# A Four-Helix-Style Minibinder Against Serine Acetyltransferase: A Worked Example

A largely greasy protein surface sets a binder designer a mixed problem. Hydrophobic side chains must cover it closely, yet the few charged and polar groups scattered among them still need suitable partners. The target here, serine acetyltransferase from a Chloroflexota bacterium, posed that problem. Enzymes of this family transfer an acetyl group to serine on the route to cysteine.

The effect of each sequence change was inferred from the score a structure prediction model gave the interface; structures and outcomes alike were computed, not measured.

Target sequence: MLLFGLEISPSIPIGPGLYIAHPYGTVIMAARVGANASFIHAITVGMRGEWAFPVIGDGVFVGAGARILGDISVGHGCSVGANAVVLTDVPAGMTAVGVPAAVREPRSARPALAVRR

Starting binder sequence: SPYVALVELAHAVLEIGEEAKSVEEAYEIYFEKMDEVIERLEEMAEEGDELAARFAKIAKRRRAKFERDAGKLKTPKDVAGQLWEVILEMVEAQ

A model of the two together, with the target as the first chain:
Amino acid sequence: MLLFGLEISPSIPIGPGLYIAHPYGTVIMAARVGANASFIHAITVGMRGEWAFPVIGDGVFVGAGARILGDISVGHGCSVGANAVVLTDVPAGMTAVGVPAAVREPRSARPALAVRR
Amino acid sequence: SPYVALVELAHAVLEIGEEAKSVEEAYEIYFEKMDEVIERLEEMAEEGDELAARFAKIAKRRRAKFERDAGKLKTPKDVAGQLWEVILEMVEAQ
Repeated sequence: MLLFGLEISPSIPIGPGLYIAHPYGTVIMAARVGANASFIHAITVGMRGEWAFPVIGDGVFVGAGARILGDISVGHGCSVGANAVVLTDVPAGMTAVGVPAAVREPRSARPALAVRR
Repeated sequence: SPYVALVELAHAVLEIGEEAKSVEEAYEIYFEKMDEVIERLEEMAEEGDELAARFAKIAKRRRAKFERDAGKLKTPKDVAGQLWEVILEMVEAQ
């Protein structure tokens, strides 16, 4: 598969099932990318100040224009919203949105009691 | 397209940070790659590509500052970090 506009180091462990839609303007410099990760376009994954790179878990979705930077991990099953700037760890199954990104539970997973508080 | 510049710079970041044997070699790789990328971007800009013009402007400014500050960095990874900052500024300009 030819990945136009995409840089993935051949030394980076990458799980099967990687999906990259329309990879214009995308640079992915990760320590690892898990299985079934999905990247849309114009995404930047890389270092932040130090020679250390993000870890992307299995089944992660990364929306268009997102930035994931630094010595951080994005846990299995996470979603990263479009244009989010993720600078801290995202625990498995969570959603990261905004600039700087805030970590949220997926809306369908929030307990009803937590919402009503 | 001007996005080829991002790919070529990203390759150079890895080459410098993982393979350069000395900070001097890292500086050589930085300037060689930046000059190659600037030349290609300027050719595209002369043909009317506005994004290439923006990338060229960023690259030329970053190269000039890096040259003025040459000799201050101590390791290849520090040089690679400065090249990574060029990429970050370019992706913000797209």

The site combined strand residues, among them target Val27, Met29, Ile43, Val45 and Leu69, with loop residues that included the aromatics Tyr24, Trp51 and Phe53. Target Glu7 and Arg67 supplied opposite charges, and target Thr44 a polar group. The binder, a minibinder of 94 residues, met this surface with its first and fourth helices. Binder Tyr3, Leu6, Val7, Ala10, Val13 and Leu14 lay along helix 1; Lys77, Ala80, Trp84 and Val91 lay along helix 4. The starting design was the first incumbent, and a variant replaced it only by being superior.

## Glu18Asn

The Glu18Asn variant was level with the incumbent by the score, and the incumbent stayed. Binder Glu18, on helix 1, made only slight contact with target Ser11 and Trp51; Asn18 kept a slight contact with Trp51 alone. The replacement removed a charge, but so light a contact probably gave it little to influence.

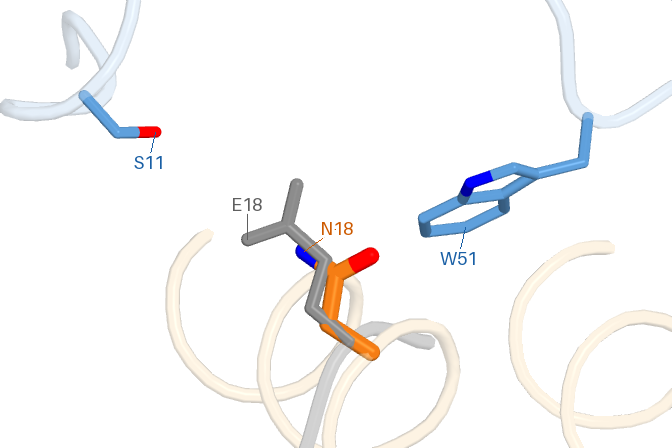
Close-up of Glu18Asn, with the old side chain gray, the new one orange, and target Ser11 and Trp51 blue. Only one of the repeated predictions is pictured each time, with dashes for its possible hydrogen bonds; only those that persist from model to model count as bonds in the text.

## Val7Gln + Gly17Leu

Together, Val7Gln and Gly17Leu made a variant far inferior by the score, so the incumbent was kept. Binder Val7 had packed against target Gly5, while Gly17 only grazed Trp51; both are on helix 1. The model no longer placed the variant at the site with confidence, leaving no new contacts to read. Polar Gln7 may have suited the spot less well than Val7, but the pair was not separated.

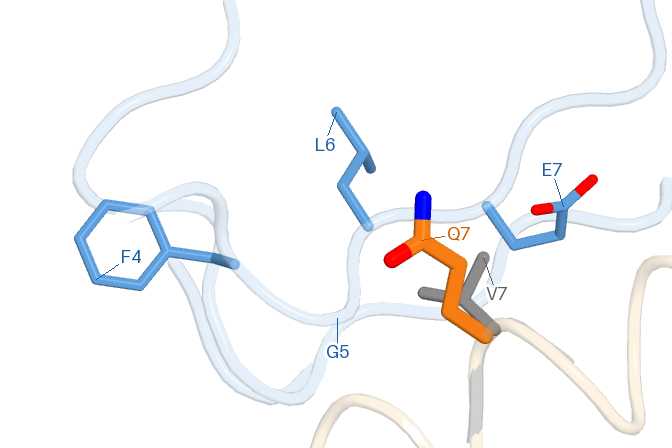
Close-up of Val7Gln, showing target Phe4, Gly5, Leu6 and Glu7.

## His11Gln + Val13Ser

With His11Gln and Val13Ser on helix 1, the variant was far inferior to the incumbent by the score and was set aside. Binder His11 had made a marginal contact with target Glu7, whereas Val13 had packed on Met29 and Trp51. No reliable placement survived. Small, polar Ser13 was probably a poor substitute for a hydrophobic side chain facing Met29 and Trp51, though the share owed to Gln11 is unknown.

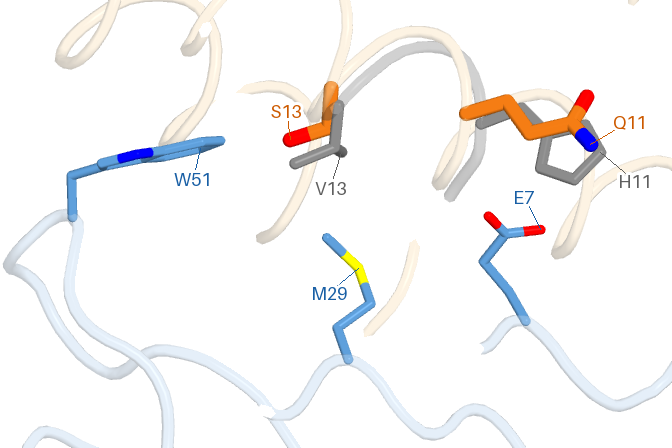
Close-up of His11Gln and Val13Ser, showing target Glu7, Met29 and Trp51.

## Leu88Val + Gln94Leu

By the score, the variant carrying Leu88Val and Gln94Leu was inferior, and the incumbent remained. On helix 4, binder Leu88 had lightly touched target Thr44 and Leu69; the shorter Val88 reached only Thr44. In the loop after it, Leu94 packed on Gly25, where Gln94 had made faint contact with Gly25 and Ala42. Binder Tyr3 gained packing on Phe4 and Glu92 on Arg67, but Val91 lost its backbone hydrogen bond to Arg67. That loss may have mattered, though neither replacement was tested alone.

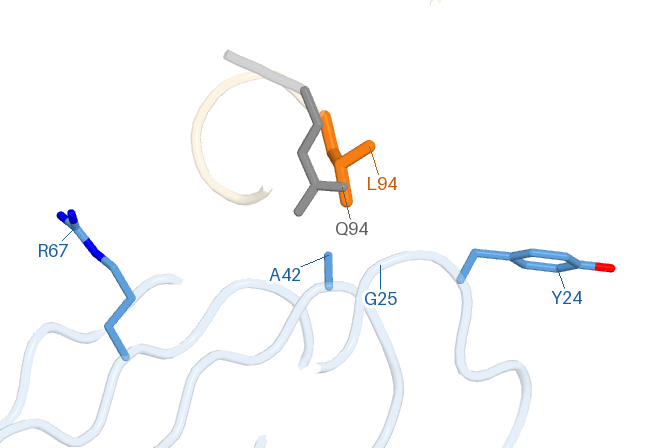
Close-up of Gln94Leu, showing target Tyr24, Gly25, Ala42 and Arg67.

## Trp84Glu + Val91Thr

Trp84Glu and Val91Thr, both on helix 4, gave a variant far inferior by the score; the incumbent held its place. Binder Trp84 had been the broadest contact, packing on target Val27, Met29, Thr44, Val45, Gly46 and Met47, with a side-chain hydrogen bond to the backbone of Met47. Val91 had packed on Arg67 and made a backbone hydrogen bond to it. The variant had no dependable pose. A charged Glu84 was probably ill matched to so hydrophobic a surface, but Thr91 changed at the same time.

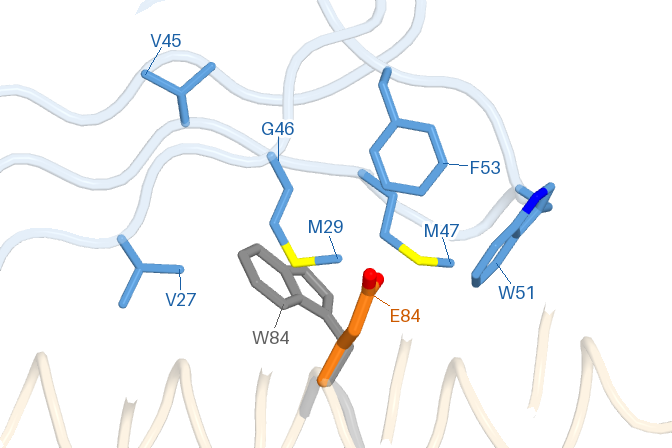
Close-up of Trp84Glu laid onto the earlier design's pose, showing target Val27, Met29, Val45, Gly46, Met47, Trp51 and Phe53.

## Leu6Tyr + Val7Thr

The variant with Leu6Tyr and Val7Thr was superior by the score and became the incumbent. On helix 1, binder Leu6 had packed on target Gly25 and Val27; Tyr6 kept Gly25 but not Val27. Thr7 gave up the packing of Val7 on Gly5 for slight contacts with target Leu6 and Glu7. These contacts do not explain the improvement, and the two replacements cannot be ranked against each other.

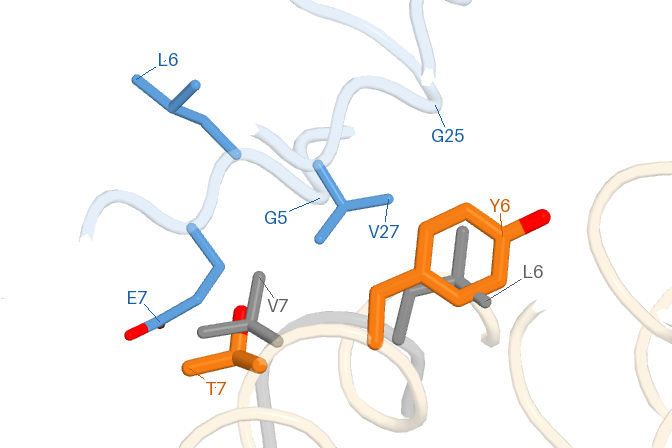
Close-up of Leu6Tyr and Val7Thr, showing target Gly5, Leu6, Glu7, Gly25 and Val27.

## Leu88Asp

Made alone, Leu88Asp was far inferior to the new incumbent by the score and was not carried forward. Binder Leu88 had only skimmed target Thr44 and Leu69, while Asp88 formed a salt bridge with Arg67. Elsewhere, Tyr6 gained packing on Val27, and Gln94 gained packing on Gly25 and a hydrogen bond to its backbone. Nothing in these contacts accounts for the drop: a matched charge pair did not ensure a better prediction.

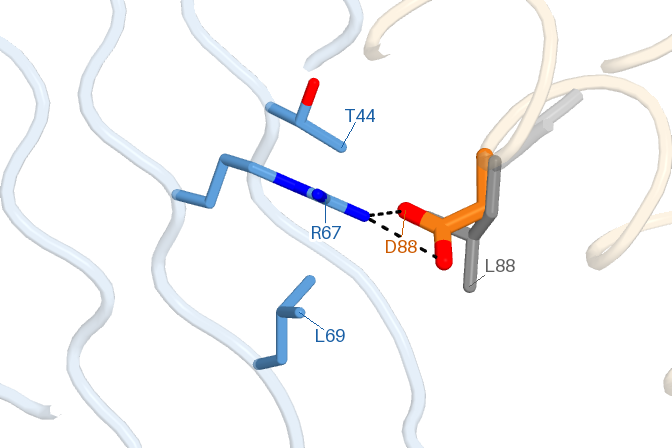
Close-up of Leu88Asp, showing target Thr44, Arg67 and Leu69.

## Val13Met

Val13Met, a single replacement on helix 1, was superior by the score, and its variant became the incumbent. Binder Val13 had packed on target Met29 and Trp51; Met13 packed on Met29 and Met47. Around it, Tyr6 gained Val27, Ala10 gained Met29, and Glu18 formed a hydrogen bond with Trp51, while Trp84 lost Val27. The likeliest reason is size: Met is longer than Val and equally at home among hydrophobic residues.

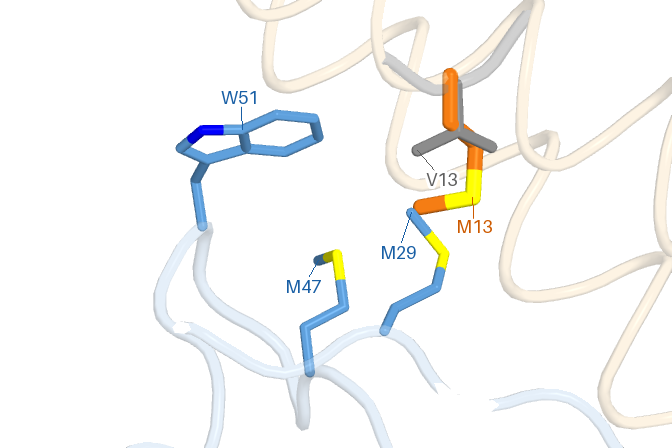
Close-up of Val13Met, showing target Met29, Met47 and Trp51.

## Trp84Phe

Trp84Phe produced a variant inferior to the incumbent by the score, so Trp84 stayed. Binder Phe84 still packed on target Met29, Gly46 and Met47 and added Leu69, but it lost Thr44, Val45 and the hydrogen bond to the backbone of Met47. Glu18 also lost its contacts with Trp51. Phe is aromatic but smaller than Trp and has no side-chain group able to hydrogen bond, which probably explains the cost.

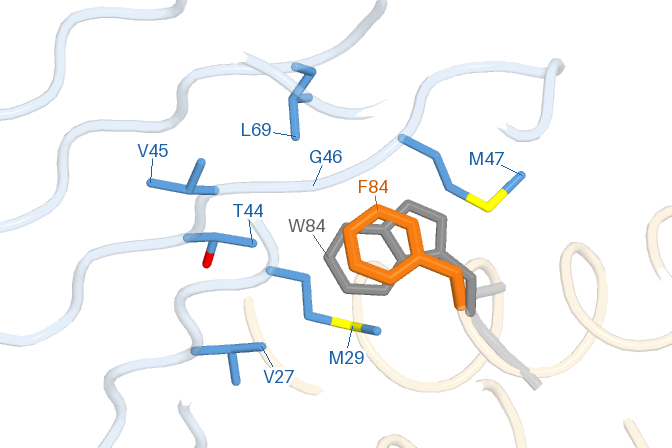
Close-up of Trp84Phe, showing target Val27, Met29, Thr44, Val45, Gly46, Met47 and Leu69.

## Ile87Val + Glu92Gln

On helix 4, Ile87Val and Glu92Gln together were inferior by the score, leaving the incumbent unchanged. Binder Ile87 had lightly touched target Val27; Val87 had no lasting contact. Glu92 had formed a salt bridge with Arg67, and uncharged Gln92 made only a slight contact there. Tyr6 gained a hydrogen bond to the backbone of Gly25, Thr7 gained packing on Gly25, and Ala10 exchanged Met29 for Val27; Trp84 lost Val45. Loss of the charge pair may have contributed, but the replacements were not separated.

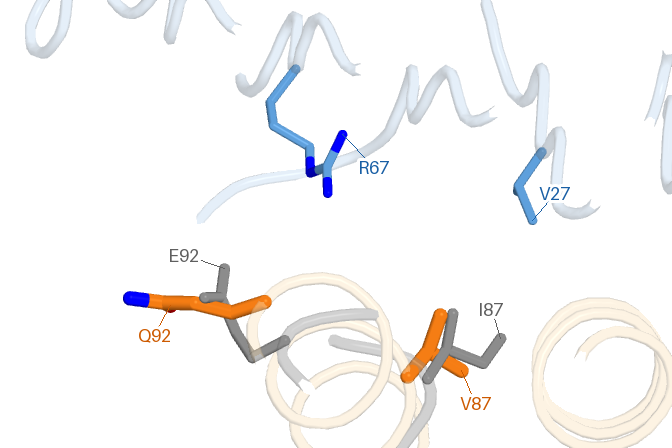
Close-up of Ile87Val and Glu92Gln, showing target Val27 and Arg67.

## Tyr6Leu + Leu88Asp + Glu92Gln

The three replacements Tyr6Leu, Leu88Asp and Glu92Gln were superior in combination by the score, and this variant became the incumbent. Binder Leu6, the residue originally found there, packed on target Gly25 and Val27 just as Tyr6 had. Asp88 packed on Thr44, hydrogen bonded with it and formed a salt bridge with Arg67; Gln92 gave up its predecessor's salt bridge but still packed on Arg67.

Met13 also gained Trp51, Trp84 gained Leu69 and Ile87 gained Val27. Against that, Ala10 and Leu14 lost Met29, and Glu18 lost its hydrogen bond with Trp51. One reading is that Asp88 took over the charge pairing from Glu92. Since Leu88Asp had fared badly alone, its value seemed to depend on its surroundings.

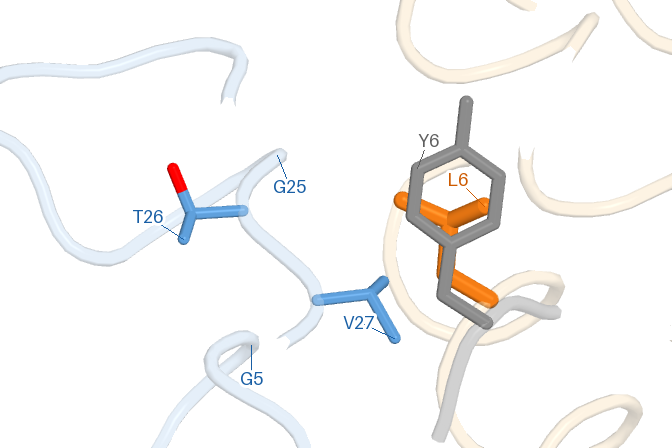
Close-up of Tyr6Leu, showing target Gly5, Gly25, Thr26 and Val27.

## Leu6Ile + Ile87Val + Val91Ser

Leu6Ile, Ile87Val and Val91Ser together gave a variant far inferior by the score, and the incumbent was retained. Binder Leu6 had packed on target Gly25 and Val27; Ile6 made only slight contact with Val27. Val87 kept the packing of Ile87 on Val27. Ser91 exchanged packing on Ala42, Ile43 and Thr44 for a hydrogen bond with Thr44. Leu14 gained Met29, but Trp84 lost Val45 and Leu69, and Asp88 lost its hydrogen bond with Thr44. Reduced hydrophobic cover is a plausible cause, without showing which replacement did most harm.

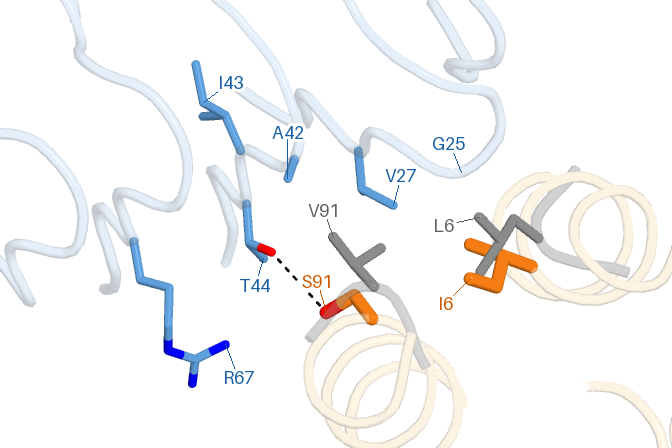
Close-up of Leu6Ile and Val91Ser, showing target Gly25, Val27, Ala42, Ile43, Thr44 and Arg67.

## Lys77Ser

Lys77Ser was inferior to the incumbent by the score, so Lys77 remained. Both binder side chains, on helix 4, packed on target Trp51, and the listed contacts alone do not separate them. Ser is much shorter than Lys, however, and probably covered less of the large aromatic ring system.

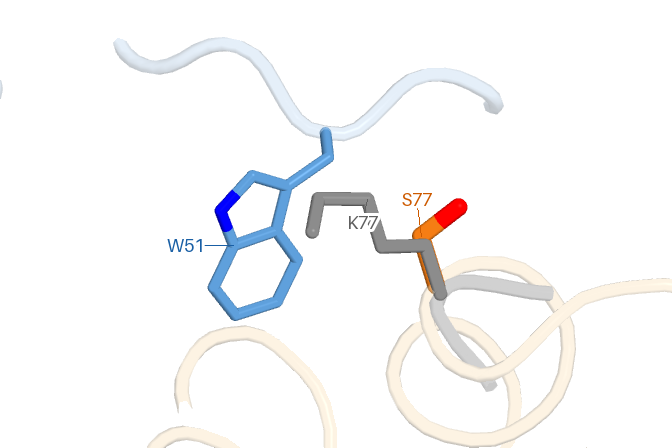
Close-up of Lys77Ser, showing target Trp51.

## Leu14Met

Neither superior nor inferior by the score, the Leu14Met variant drew level with the incumbent, which stayed in place. On helix 1, binder Leu14 had packed on target Trp51; Met14 packed on both Met29 and Trp51. Thr7 gained packing on Leu2, and Glu18 both packed on Trp51 and hydrogen bonded with it. Leu and Met are both hydrophobic and similar in bulk, which may be why the exchange was tolerated; the added contacts brought no predicted gain.

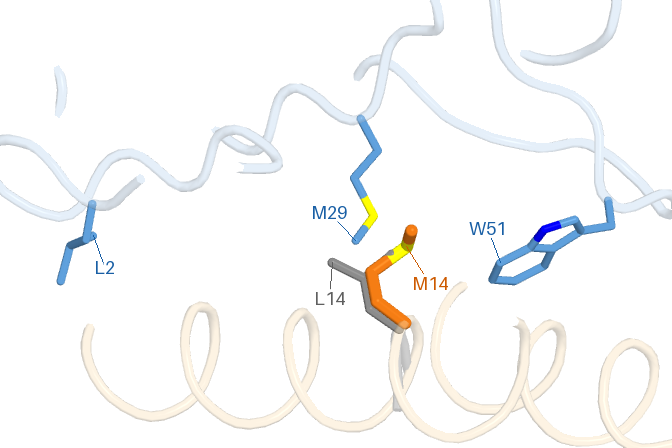
Close-up of Leu14Met, showing target Leu2, Met29 and Trp51.

## Tyr3His + Leu14Phe

The variant with Tyr3His and Leu14Phe, both on helix 1, was also level with the incumbent by the score and was not adopted. Binder His3 packed on target Tyr24 and Gly25, as Tyr3 had; both side chains are aromatic, which may have helped. Phe14 lost any stable contact with the target. Glu18 gained packing on Trp51 and a hydrogen bond with it, while Gln94 lost Ala42. Those changes may have offset one another.

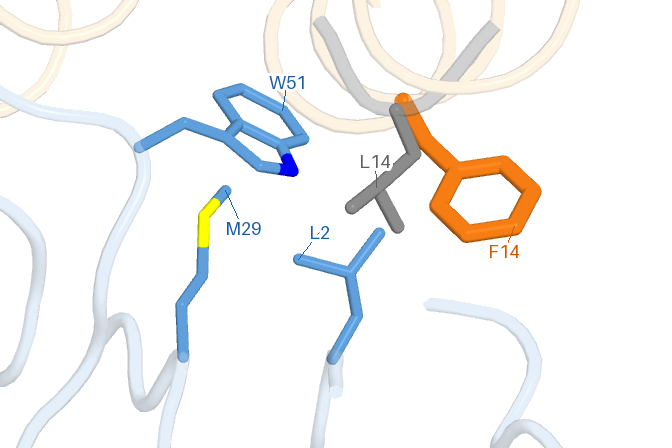
Close-up of Leu14Phe, showing target Leu2, Met29 and Trp51.

## Met13Val + Glu18Leu

Met13Val and Glu18Leu together were inferior by the score, and the incumbent stood. Binder Met13 had packed on target Met29, Met47, Trp51 and Phe53; the smaller Val13 kept only Met29 and Trp51. Leu18 packed on Trp51, where Glu18 had made slight contact. The shorter reach at position 13 is a likely cause, in keeping with the earlier single replacement there, though Leu18 may have played a part.

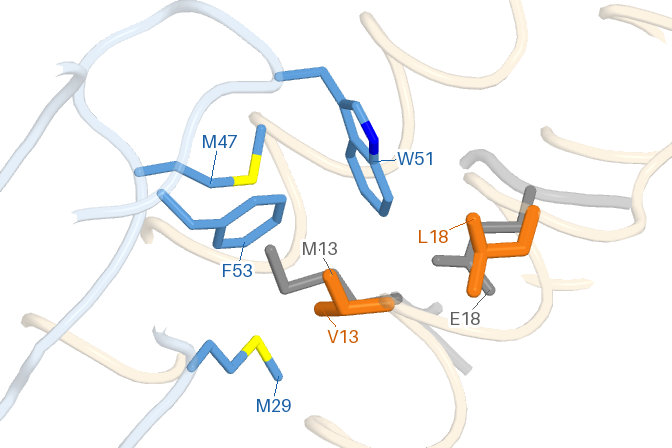
Close-up of Met13Val and Glu18Leu, showing target Met29, Met47, Trp51 and Phe53.

## Thr7Phe + Ala10Ser + Gln92Leu

By the score, Thr7Phe, Ala10Ser and Gln92Leu made an inferior variant, which left the incumbent as it was. Binder Thr7 had packed on target Glu7 and hydrogen bonded with it; Phe7 only lightly met target Leu6 and Glu7. Ser10 packed on Glu7 as Ala10 had. Leu92 reduced the packing of Gln92 on Arg67 to a slight contact. Hydrophobic side chains were probably poorer partners for these two charged residues, but the individual effects remain unknown.

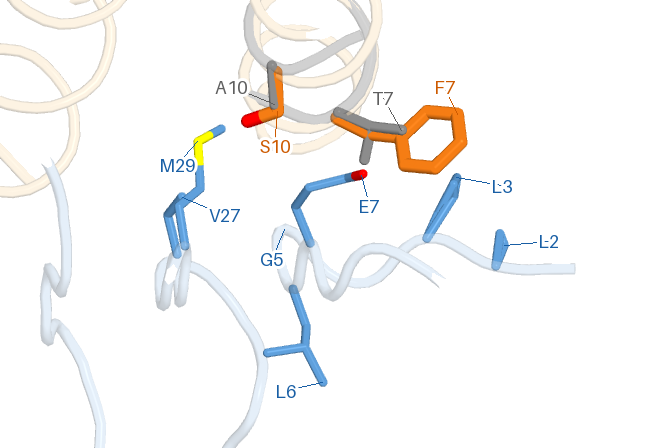
Close-up of Thr7Phe and Ala10Ser, showing target Leu2, Leu3, Gly5, Leu6, Glu7, Val27 and Met29.

## Leu6Asn + Ala10Arg + Gly81Val

Leu6Asn, Ala10Arg and Gly81Val yielded a variant far inferior to the incumbent by the score, and it was rejected. Binder Asn6 made only slight contact with target Glu7 and Val27, in place of Leu6's packing on Gly25 and Val27. Arg10 packed on Glu7 and Met29 and formed a salt bridge with Glu7. On helix 4, Val81 packed on Gly49 and Glu50, where Gly81 had lightly touched Met47. Leu14 gained Met29, but Met13 lost Trp51 and Phe53. Polar Asn6 probably suited its hydrophobic surroundings poorly; the new salt bridge did not rescue the group.

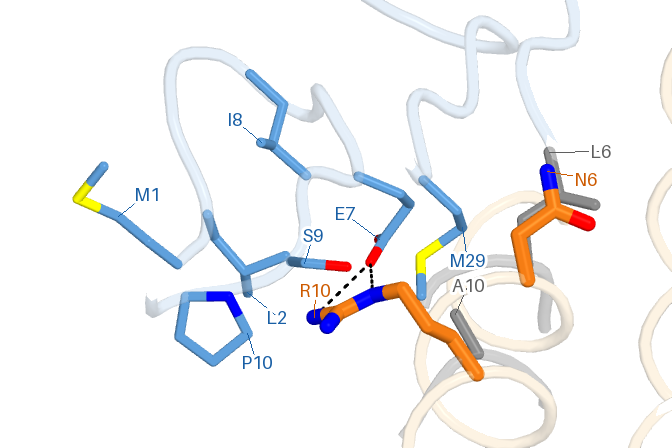
Close-up of Leu6Asn and Ala10Arg, showing target Met1, Leu2, Glu7, Ile8, Ser9, Pro10 and Met29.

## The best design

The best design overall was the variant that introduced Tyr6Leu, Leu88Asp and Glu92Gln. Relative to the start it carried Val7Thr, Val13Met, Leu88Asp and Glu92Gln, with Leu6 restored, and it was far superior by the score. Its interface was predicted with confidence, but whether it binds is unknown.

Final binder sequence: SPYVALTELAHAMLEIGEEAKSVEEAYEIYFEKMDEVIERLEEMAEEGDELAARFAKIAKRRRAKFERDAGKLKTPKDVAGQLWEVIDEMVQAQ

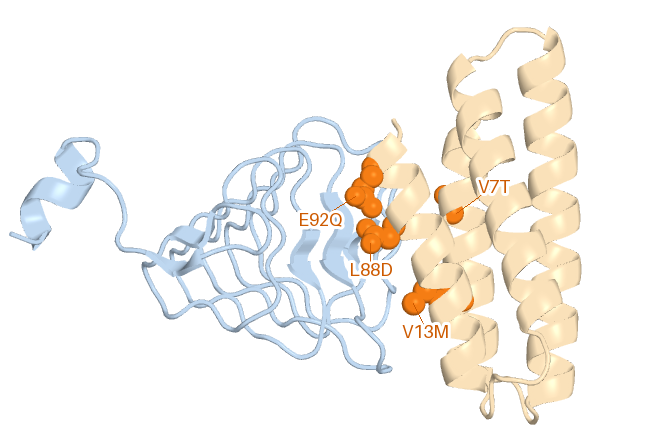
The whole final complex, with the target pale blue, the binder pale orange, and side chains that differ from the start shown as orange spheres.

## What this target wanted from a binder

The predictions favored a hydrophobic core built around binder Trp84 and Met13. Position 84 wanted a large aromatic side chain that could also hydrogen bond to the backbone of target Met47: Phe alone was inferior, and Glu was far inferior alongside another replacement. Position 13 wanted a long hydrophobic side chain to cover Met29, Met47, Trp51 and Phe53. Met was superior to Val when tested alone, and the variants with Ser or a return to Val, each in company, fell short.

Support was less direct elsewhere. Leu6 served well against Gly25 and Val27, although Tyr6 also appeared in a superior variant; Ile6 and Asn6 appeared only in far inferior groups. Val91 likewise looked worth keeping, since Thr and Ser both belonged to far inferior variants. Lys77 was favored over Ser against Trp51 by a direct test. Positions 3, 14 and 18 seemed more forgiving: His3 with Phe14, Met14 alone and Asn18 alone all left the score level.

The charged edges called for balance. Thr7 suited target Glu7 in the best design, while Gln7 and Phe7 occurred in poorer combinations. Near Arg67, Asp88 with Gln92 belonged to the best design, yet Asp88 alone was far inferior in an earlier background, and Gln92 with Val87 was inferior. The predictions therefore favored judging positions 88 and 92 together. They also cautioned against polar or charged side chains facing the hydrophobic core, against shortening the residues that cover it, and against counting on a new salt bridge to improve a design by itself.